Scientist: The target is a pectinesterase inhibitor domain-containing protein from Gossypium: MASPIYNFHFPLALLAMAATAFIHPALSDGSTQQLIDKICRSVEEYAFCSNTFNQNIKGSSANITALTQITVEQALNNATNTHSFIVGLLCNTTDPAEKNALTTCENAYRLVTSNFNEATMHFFEGDYGSMLDSERRSPRAQESCITIFSTPPTPPNPVADRNRQMRILIAMAVVTGMELTSKLS

The starting nanobody, numbered sequentially along its chain, is: EVQLVESGGGLVQPGGSLRLSCAASGFEFYFHHMAWYRQAPGKGRELVAGIAYDGDIDYADSVKGRFTISRDNAKNTLYLQMNSLRPEDTAVYYCAAWLVGRWRWTTDADYWGQGTLVTVSS

Computed backbone of the complex, before any changes:
């Protein structure tokens, strides 16, 4: 009943891309997809998680180390971009409740960004224990930005979607890092 | 299929003790925040104690010093040791689990158990 995914958008160059658009959403092999499935069943949105991995895999396969690299890079990029977005909003915000919430979020995202800078450094050093330690601090670091918008006086939330994505990326990084370090053994 | 199965409830006199267990299956227990909630007749569900995947613990003020939450990741089991029980502790106790990306007990749990009744009565 579901329609095929042949979706293409717009100019003549896209006709060539439309010809390749019949390739299924992930080109990775079955063992890679089993790792992705294991990780993504443990996070809030399976589809977001699975798409993030499959859109960033180079080639036809990825081991747990390659998936871990994707998570730290995607989390760092998202945290950095969201932090910059919040700083930009603060420049033009005058309402005290909105300003307090955005200031809370700026501080939270500063910590998340710092944690993922550290995690990225430790990943490339091969120190996966320290990488995981830095990642595991990030749910708590983000917490104040998530809760401030449901705390009276409940100001409008301009970062709801960004907070959702960041929360999922943090979970992906933590779960993937736990798998890499084999905490269950 | 995810299952959370509570046990250990029963009738106990004030000042007594009970130990609740929650056997989990169908998910990667190690990756989940776990908690005990309780619901007294005519009241809403309230957090009793929570233990995060990283071992961080929270207690409701009403149970601090009397209850101890713990988890055994090797056995996929959550525990609640309840000491110095009071009639006010009478409730159905529920095991709950959250996906990793959720923080604390501020959202509805992703999975719930069926509950086990604890009655504290003289």

All structures and mutation effects here are inferred from computational predictions, not measured.

The first candidate is L99→Y, in the binder's CDR3, where leucine rests against the target's S42, V43 and E44. What happens?

Colleague: It underperforms the start by a wide margin in silico. No reliable binding arrangement emerges, so there are no contacts to explain why. The start remains the running best.

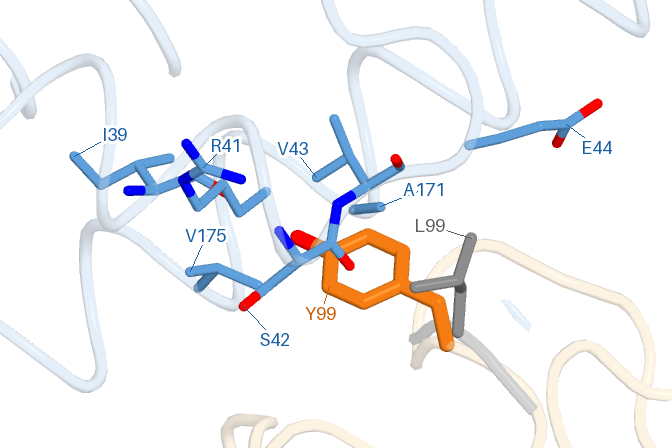
L99→Y is overlaid on the earlier pose near target S42, V43 and E44, with the old side chain gray, the new one orange and target residues blue. Here and below, any dashes link polar atoms that lie close in one sampled model; the discussion ignores those that don't recur across predictions.

Scientist: What about Y53→D, in CDR2? The tyrosine touches target R136, V174 and M178.

Colleague: That mutation is expected to enhance affinity greatly, and it gives us a new running best. D53 forms a salt bridge with R136 and still touches M178. Elsewhere, binder V100 gains M178 and loses target A171, while binder L99 loses target E44. Pairing a carboxylate with the arginine is probably worth more than laying a ring against it.

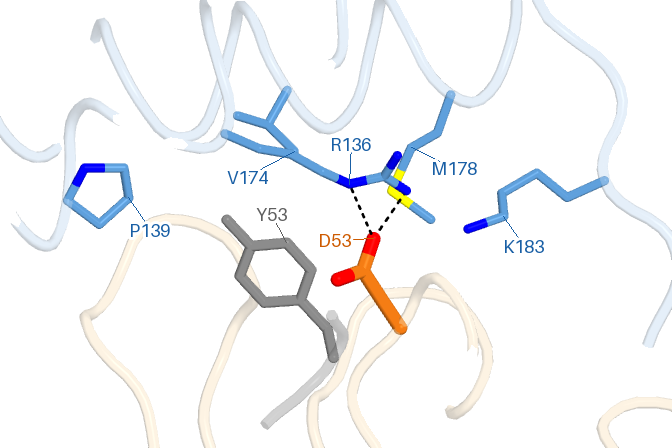
Y53→D is shown with target R136, V174 and M178.

Scientist: In CDR1, F31 lies against target S42, V175 and M178. How does F31→E fare?

Colleague: Predicted affinity falls steeply from the running best, and the nanobody cannot be placed with confidence. Valine and methionine offer a largely nonpolar surface, which likely gives a charged group little in return for shedding its water.

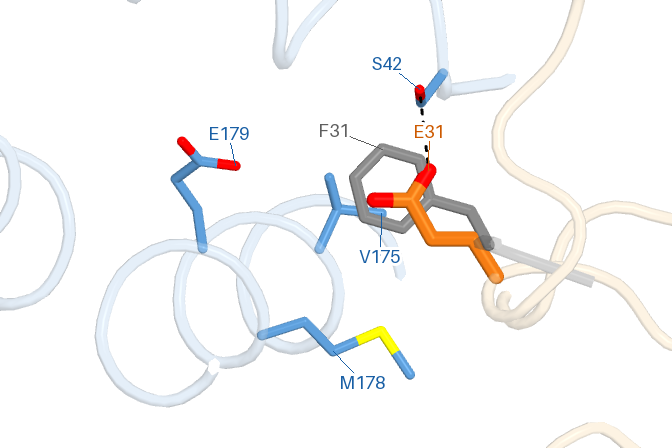
F31→E appears beside target S42, V175, M178 and E179.

Scientist: And W103→E? That CDR3 tryptophan covers target P139, R140 and E143.

Colleague: In silico it underperforms badly, leaving no dependable model of the complex. Glutamate could in principle pair with R140, but it gives up a broad ring surface and may be repelled by E143.

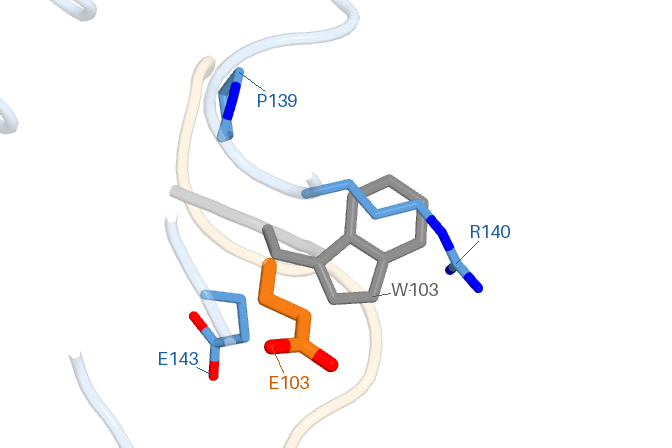
W103→E is laid onto the earlier pose beside target P139, R140 and E143.

Scientist: V100, also in CDR3, now contacts target V174 and M178. What does V100→F do?

Colleague: It is expected to reduce affinity sharply. The prediction settles on no convincing pose. Both side chains are hydrophobic, so size or shape is the likely problem: a phenyl ring may not fit where valine meets the target helix.

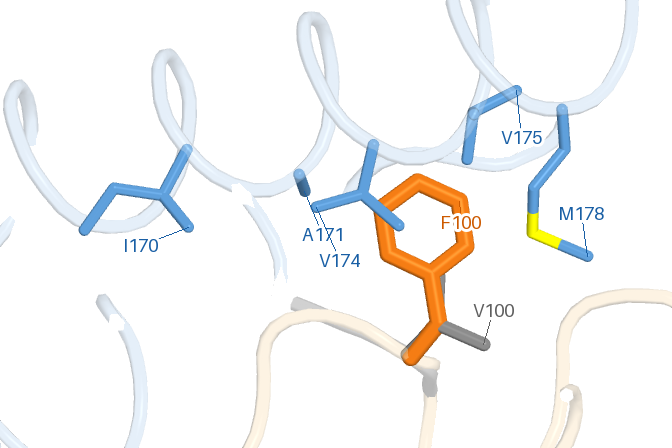
V100→F is superimposed on the earlier pose near target A171, V174, V175 and M178.

Scientist: Suppose we take F31→N, putting a neutral amide where the ring meets target S42, V175 and M178.

Colleague: This candidate underperforms the running best in silico. The pose shifts, N31 only grazes target M178, K183 and L184, and binder D54 picks up a salt bridge with target R136. Since glutamate and asparagine both lose here, the phenylalanine's nonpolar packing seems to matter, beyond any penalty for charge.

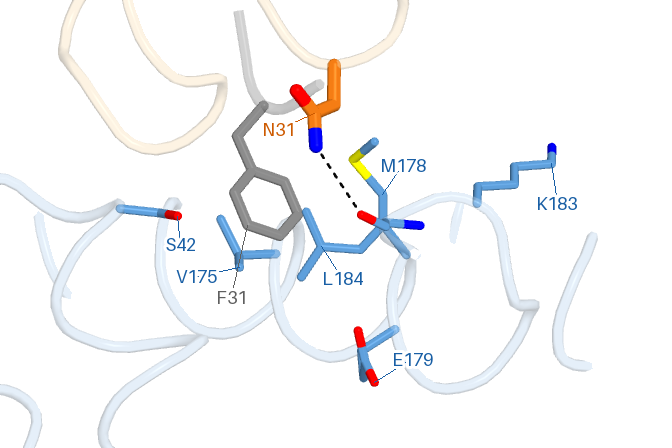
F31→N is drawn with target S42, V175, M178, K183 and L184.

Scientist: How about W103→Y, a different aromatic against target P139, R140 and E143?

Colleague: Expected affinity is essentially unchanged, so W103 stays. Tyrosine retains R140 and E143, though not P139. Taken with the glutamate result, this suggests that an aromatic face is useful here and that it need not be as large as tryptophan's.

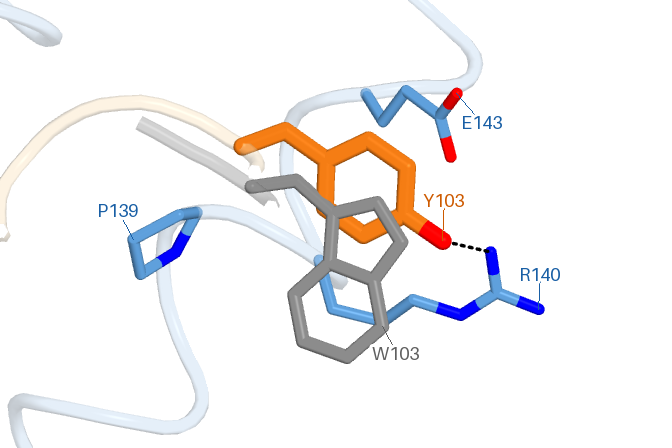
W103→Y is shown against target P139, R140 and E143.

Scientist: In CDR2, D54 leans on target R136. What comes of D54→R?

Colleague: Reversing that charge is expected to reduce affinity. R54 does form a salt bridge with target E143, but the nanobody adopts a different pose. A positive charge beside R136 may disfavor the previous arrangement, and the new ion pair apparently does not compensate.

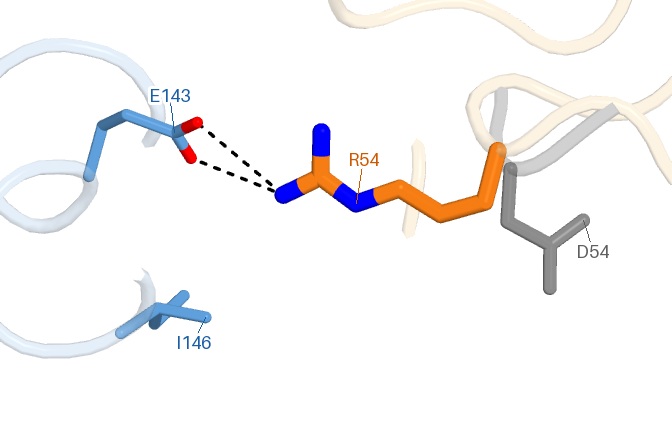
D54→R is shown near target E143 and I146, with the old binder laid onto the new pose.

Scientist: Its neighbor D53 has the salt bridge to target R136 and touches M178. What about D53→R?

Colleague: It heavily underperforms in silico, with no trustworthy placement on the target. Aspartate, tyrosine and arginine rank in that order here, running from negative through neutral to positive. That is what we would expect if the charge of R136 governs the preference.

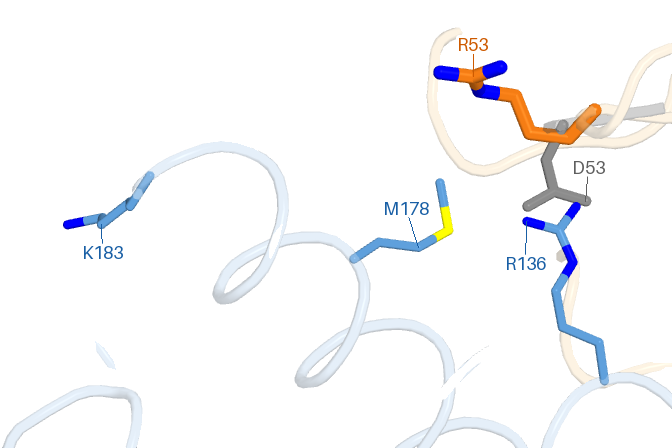
D53→R appears with target R136, M178 and K183.

Scientist: G101 in CDR3 makes only glancing contact with target P139, I170 and A171. How does G101→K turn out?

Colleague: A large reduction in affinity is predicted, and the binding geometry becomes uncertain. Light contact need not mean spare room. Lysine may crowd this nonpolar patch, or the loop may need a backbone shape that glycine adopts most easily.

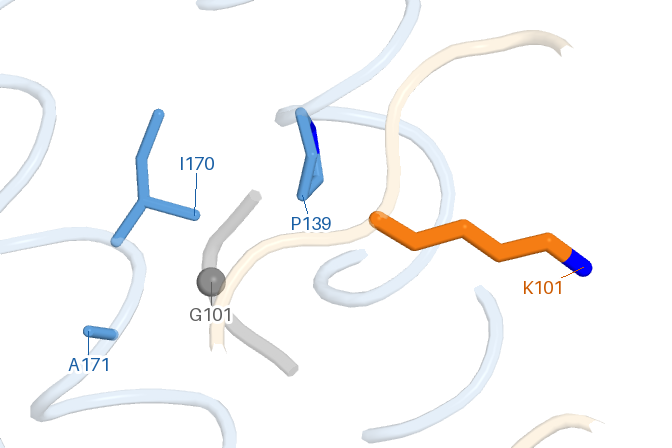
G101→K is overlaid on the earlier pose by target P139, I170 and A171.

Scientist: Back in CDR2, what does D54→Q do where the aspartate touches target R136?

Colleague: It performs on a par with the running best in silico, and D54 is retained. Glutamine still touches R136, while binder L99 and R102 gain contacts with target A171 and R167, respectively. Position 54 apparently does not require a negative charge, although arginine is unwelcome.

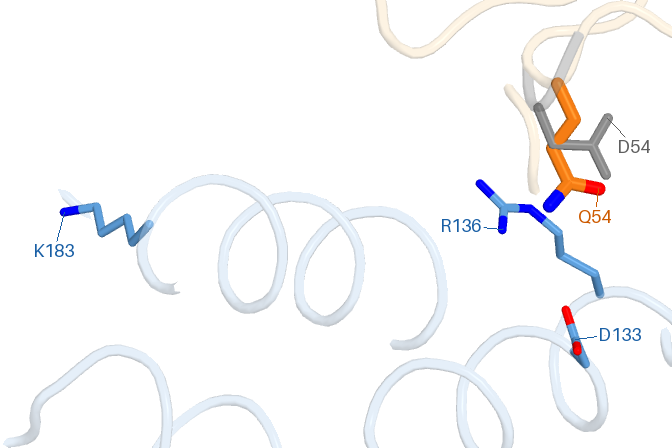
D54→Q is drawn beside target D133, R136 and K183.

Scientist: And G101→Y, replacing the glycine that skims target P139, I170 and A171?

Colleague: It is expected to reduce affinity substantially. Y101 hydrogen-bonds to the backbone of target S42 and contacts A171 and V175, but the nanobody shifts. Binder E28 and F31 reach target K38, binder Y30 reaches target S182, and binder V100 loses target V174. As with lysine, a large side chain probably disturbs how the loop sits, and the added contacts do not make up for it.

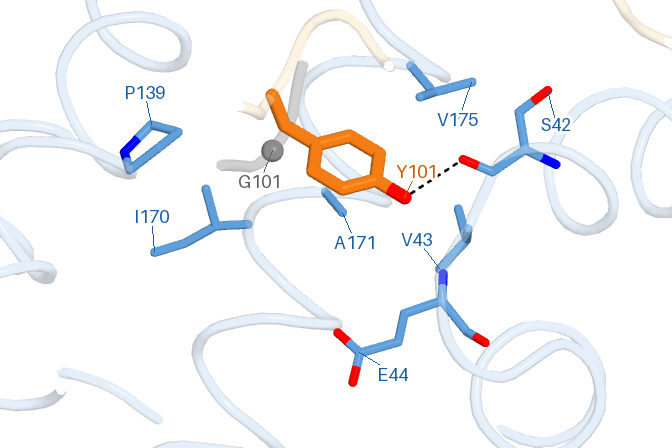
G101→Y is shown among target S42, P139, I170, A171 and V175.

Scientist: Y30 in CDR1 sits against target M178. What happens with Y30→R?

Colleague: It outperforms in silico and joins D53 in the running best. R30 makes a salt bridge with target E179, and binder L99 gains contact with target A171. The arginine also comes near the target's positively charged K38, but attraction to E179 seems to outweigh that repulsion.

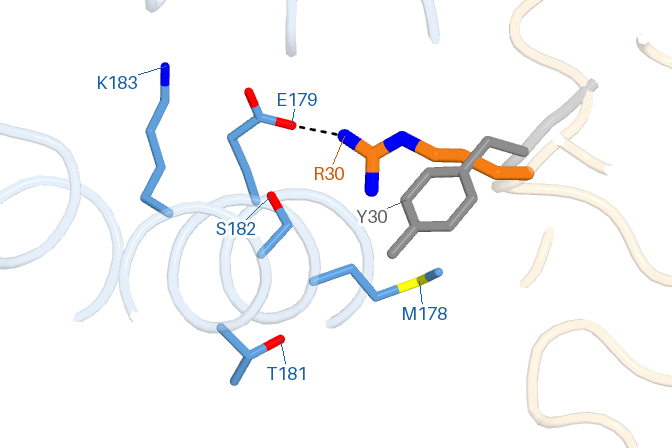
Y30→R appears beside target M178, E179 and S182.

Scientist: In this background, binder L99 touches target S42, V43 and A171. What does L99→Y give here?

Colleague: Here it is expected to enhance affinity, and the running best takes on Y99. The tyrosine lies along target S42, V43 and E44. Binder V100 regains A171, and binder R102 forms a salt bridge with E44, though it also approaches the like-charged target R167. The ring may help seat CDR3 as a whole.

The same mutation does very poorly in the starting sequence, so its value depends on context. Perhaps Y53→D/Y30→R anchors the nanobody well enough to accommodate it, but we cannot tell whether that takes one of those mutations or both.

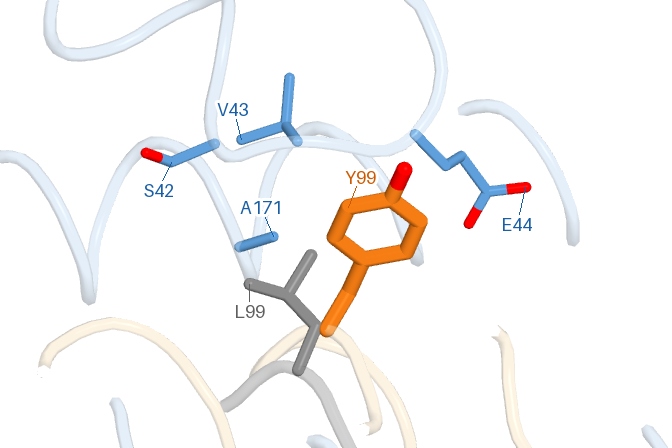
L99→Y is drawn with target S42, V43, E44 and A171.

Scientist: What about R30→I? The arginine pairs with target E179 and lies near K38.

Colleague: That candidate underperforms severely in silico and yields no credible pose. Isoleucine removes any repulsion from K38, but it cannot form the salt bridge. This supports the idea that pairing with E179 is the more important effect.

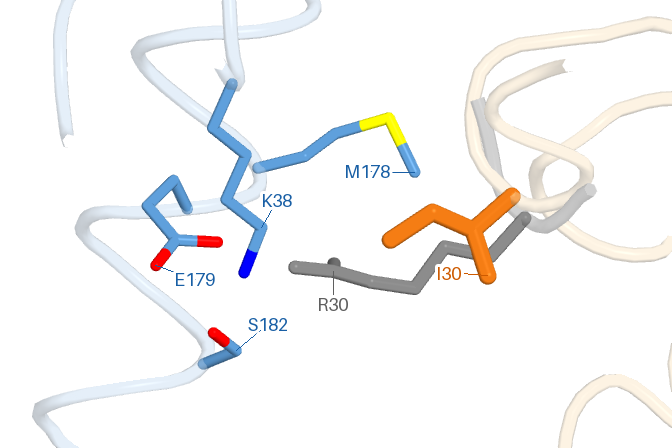
R30→I is laid onto the earlier pose near target K38, M178 and E179.

Scientist: And Y99→I, where the tyrosine spans target S42, V43 and E44?

Colleague: The mutation is expected to reduce affinity, so Y99 stays. Isoleucine merely brushes S42, binder V100 loses target A171, and the salt bridge from binder R102 to E44 disappears. Like leucine in this background, it may lack the reach or flat surface to support those neighboring contacts.

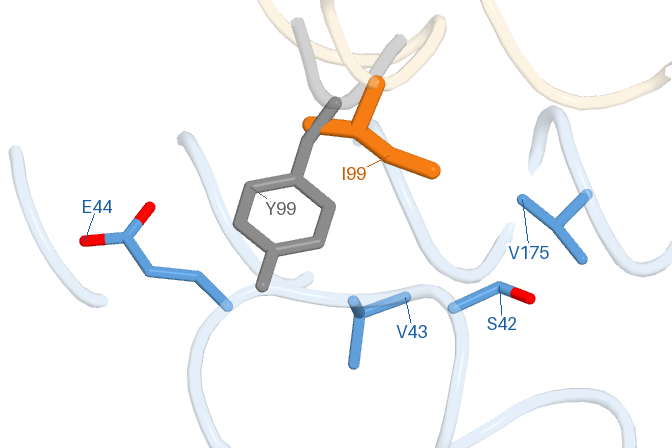
Y99→I is shown beside target S42, V43, E44 and V175.

Scientist: Which candidate ranks highest overall?

Colleague: The one carrying Y30→R/Y53→D/L99→Y, which far outperforms the start in silico and has a confidently predicted interface. Its sequence is: EVQLVESGGGLVQPGGSLRLSCAASGFEFRFHHMAWYRQAPGKGRELVAGIADDGDIDYADSVKGRFTISRDNAKNTLYLQMNSLRPEDTAVYYCAAWYVGRWRWTTDADYWGQGTLVTVSS

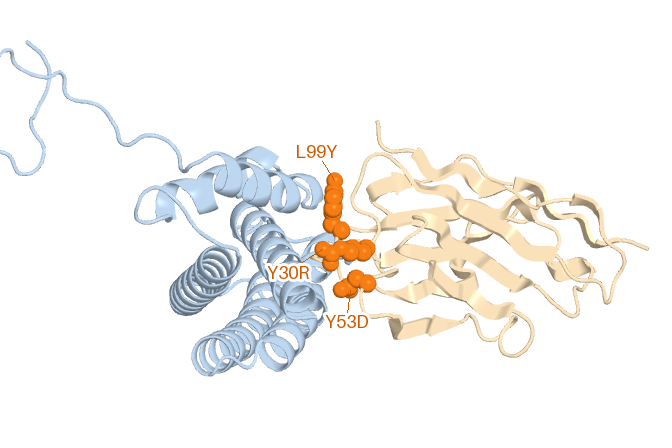
The whole final complex has the target in pale blue, the binder in pale orange and the side chains that differ from the start as orange spheres.

Scientist: So what does this target want from a binder?

Colleague: The predictions favor nonpolar packing on the target helix bearing A171, V174, V175 and M178, with matched charges around it. The binder covers that helix with an aromatic F31 and a compact V100, while an acidic D53 pairs with target R136 and a basic R30 with target E179.

With those charges present, tyrosine is favored at binder position 99, against target S42 to E44, and binder R102 pairs with E44. Binder position 103 accepts either tryptophan or tyrosine over target R140 and E143, position 54 accepts aspartate or glutamine, and position 101 does best as glycine.

On the binder, the predictions argue against polar replacements at 31, arginine at 53 or 54, added bulk at 100 or 101, glutamate at 103 and isoleucine at 30 or 99. They also favor revisiting a rejected mutation once other parts of the interface have changed.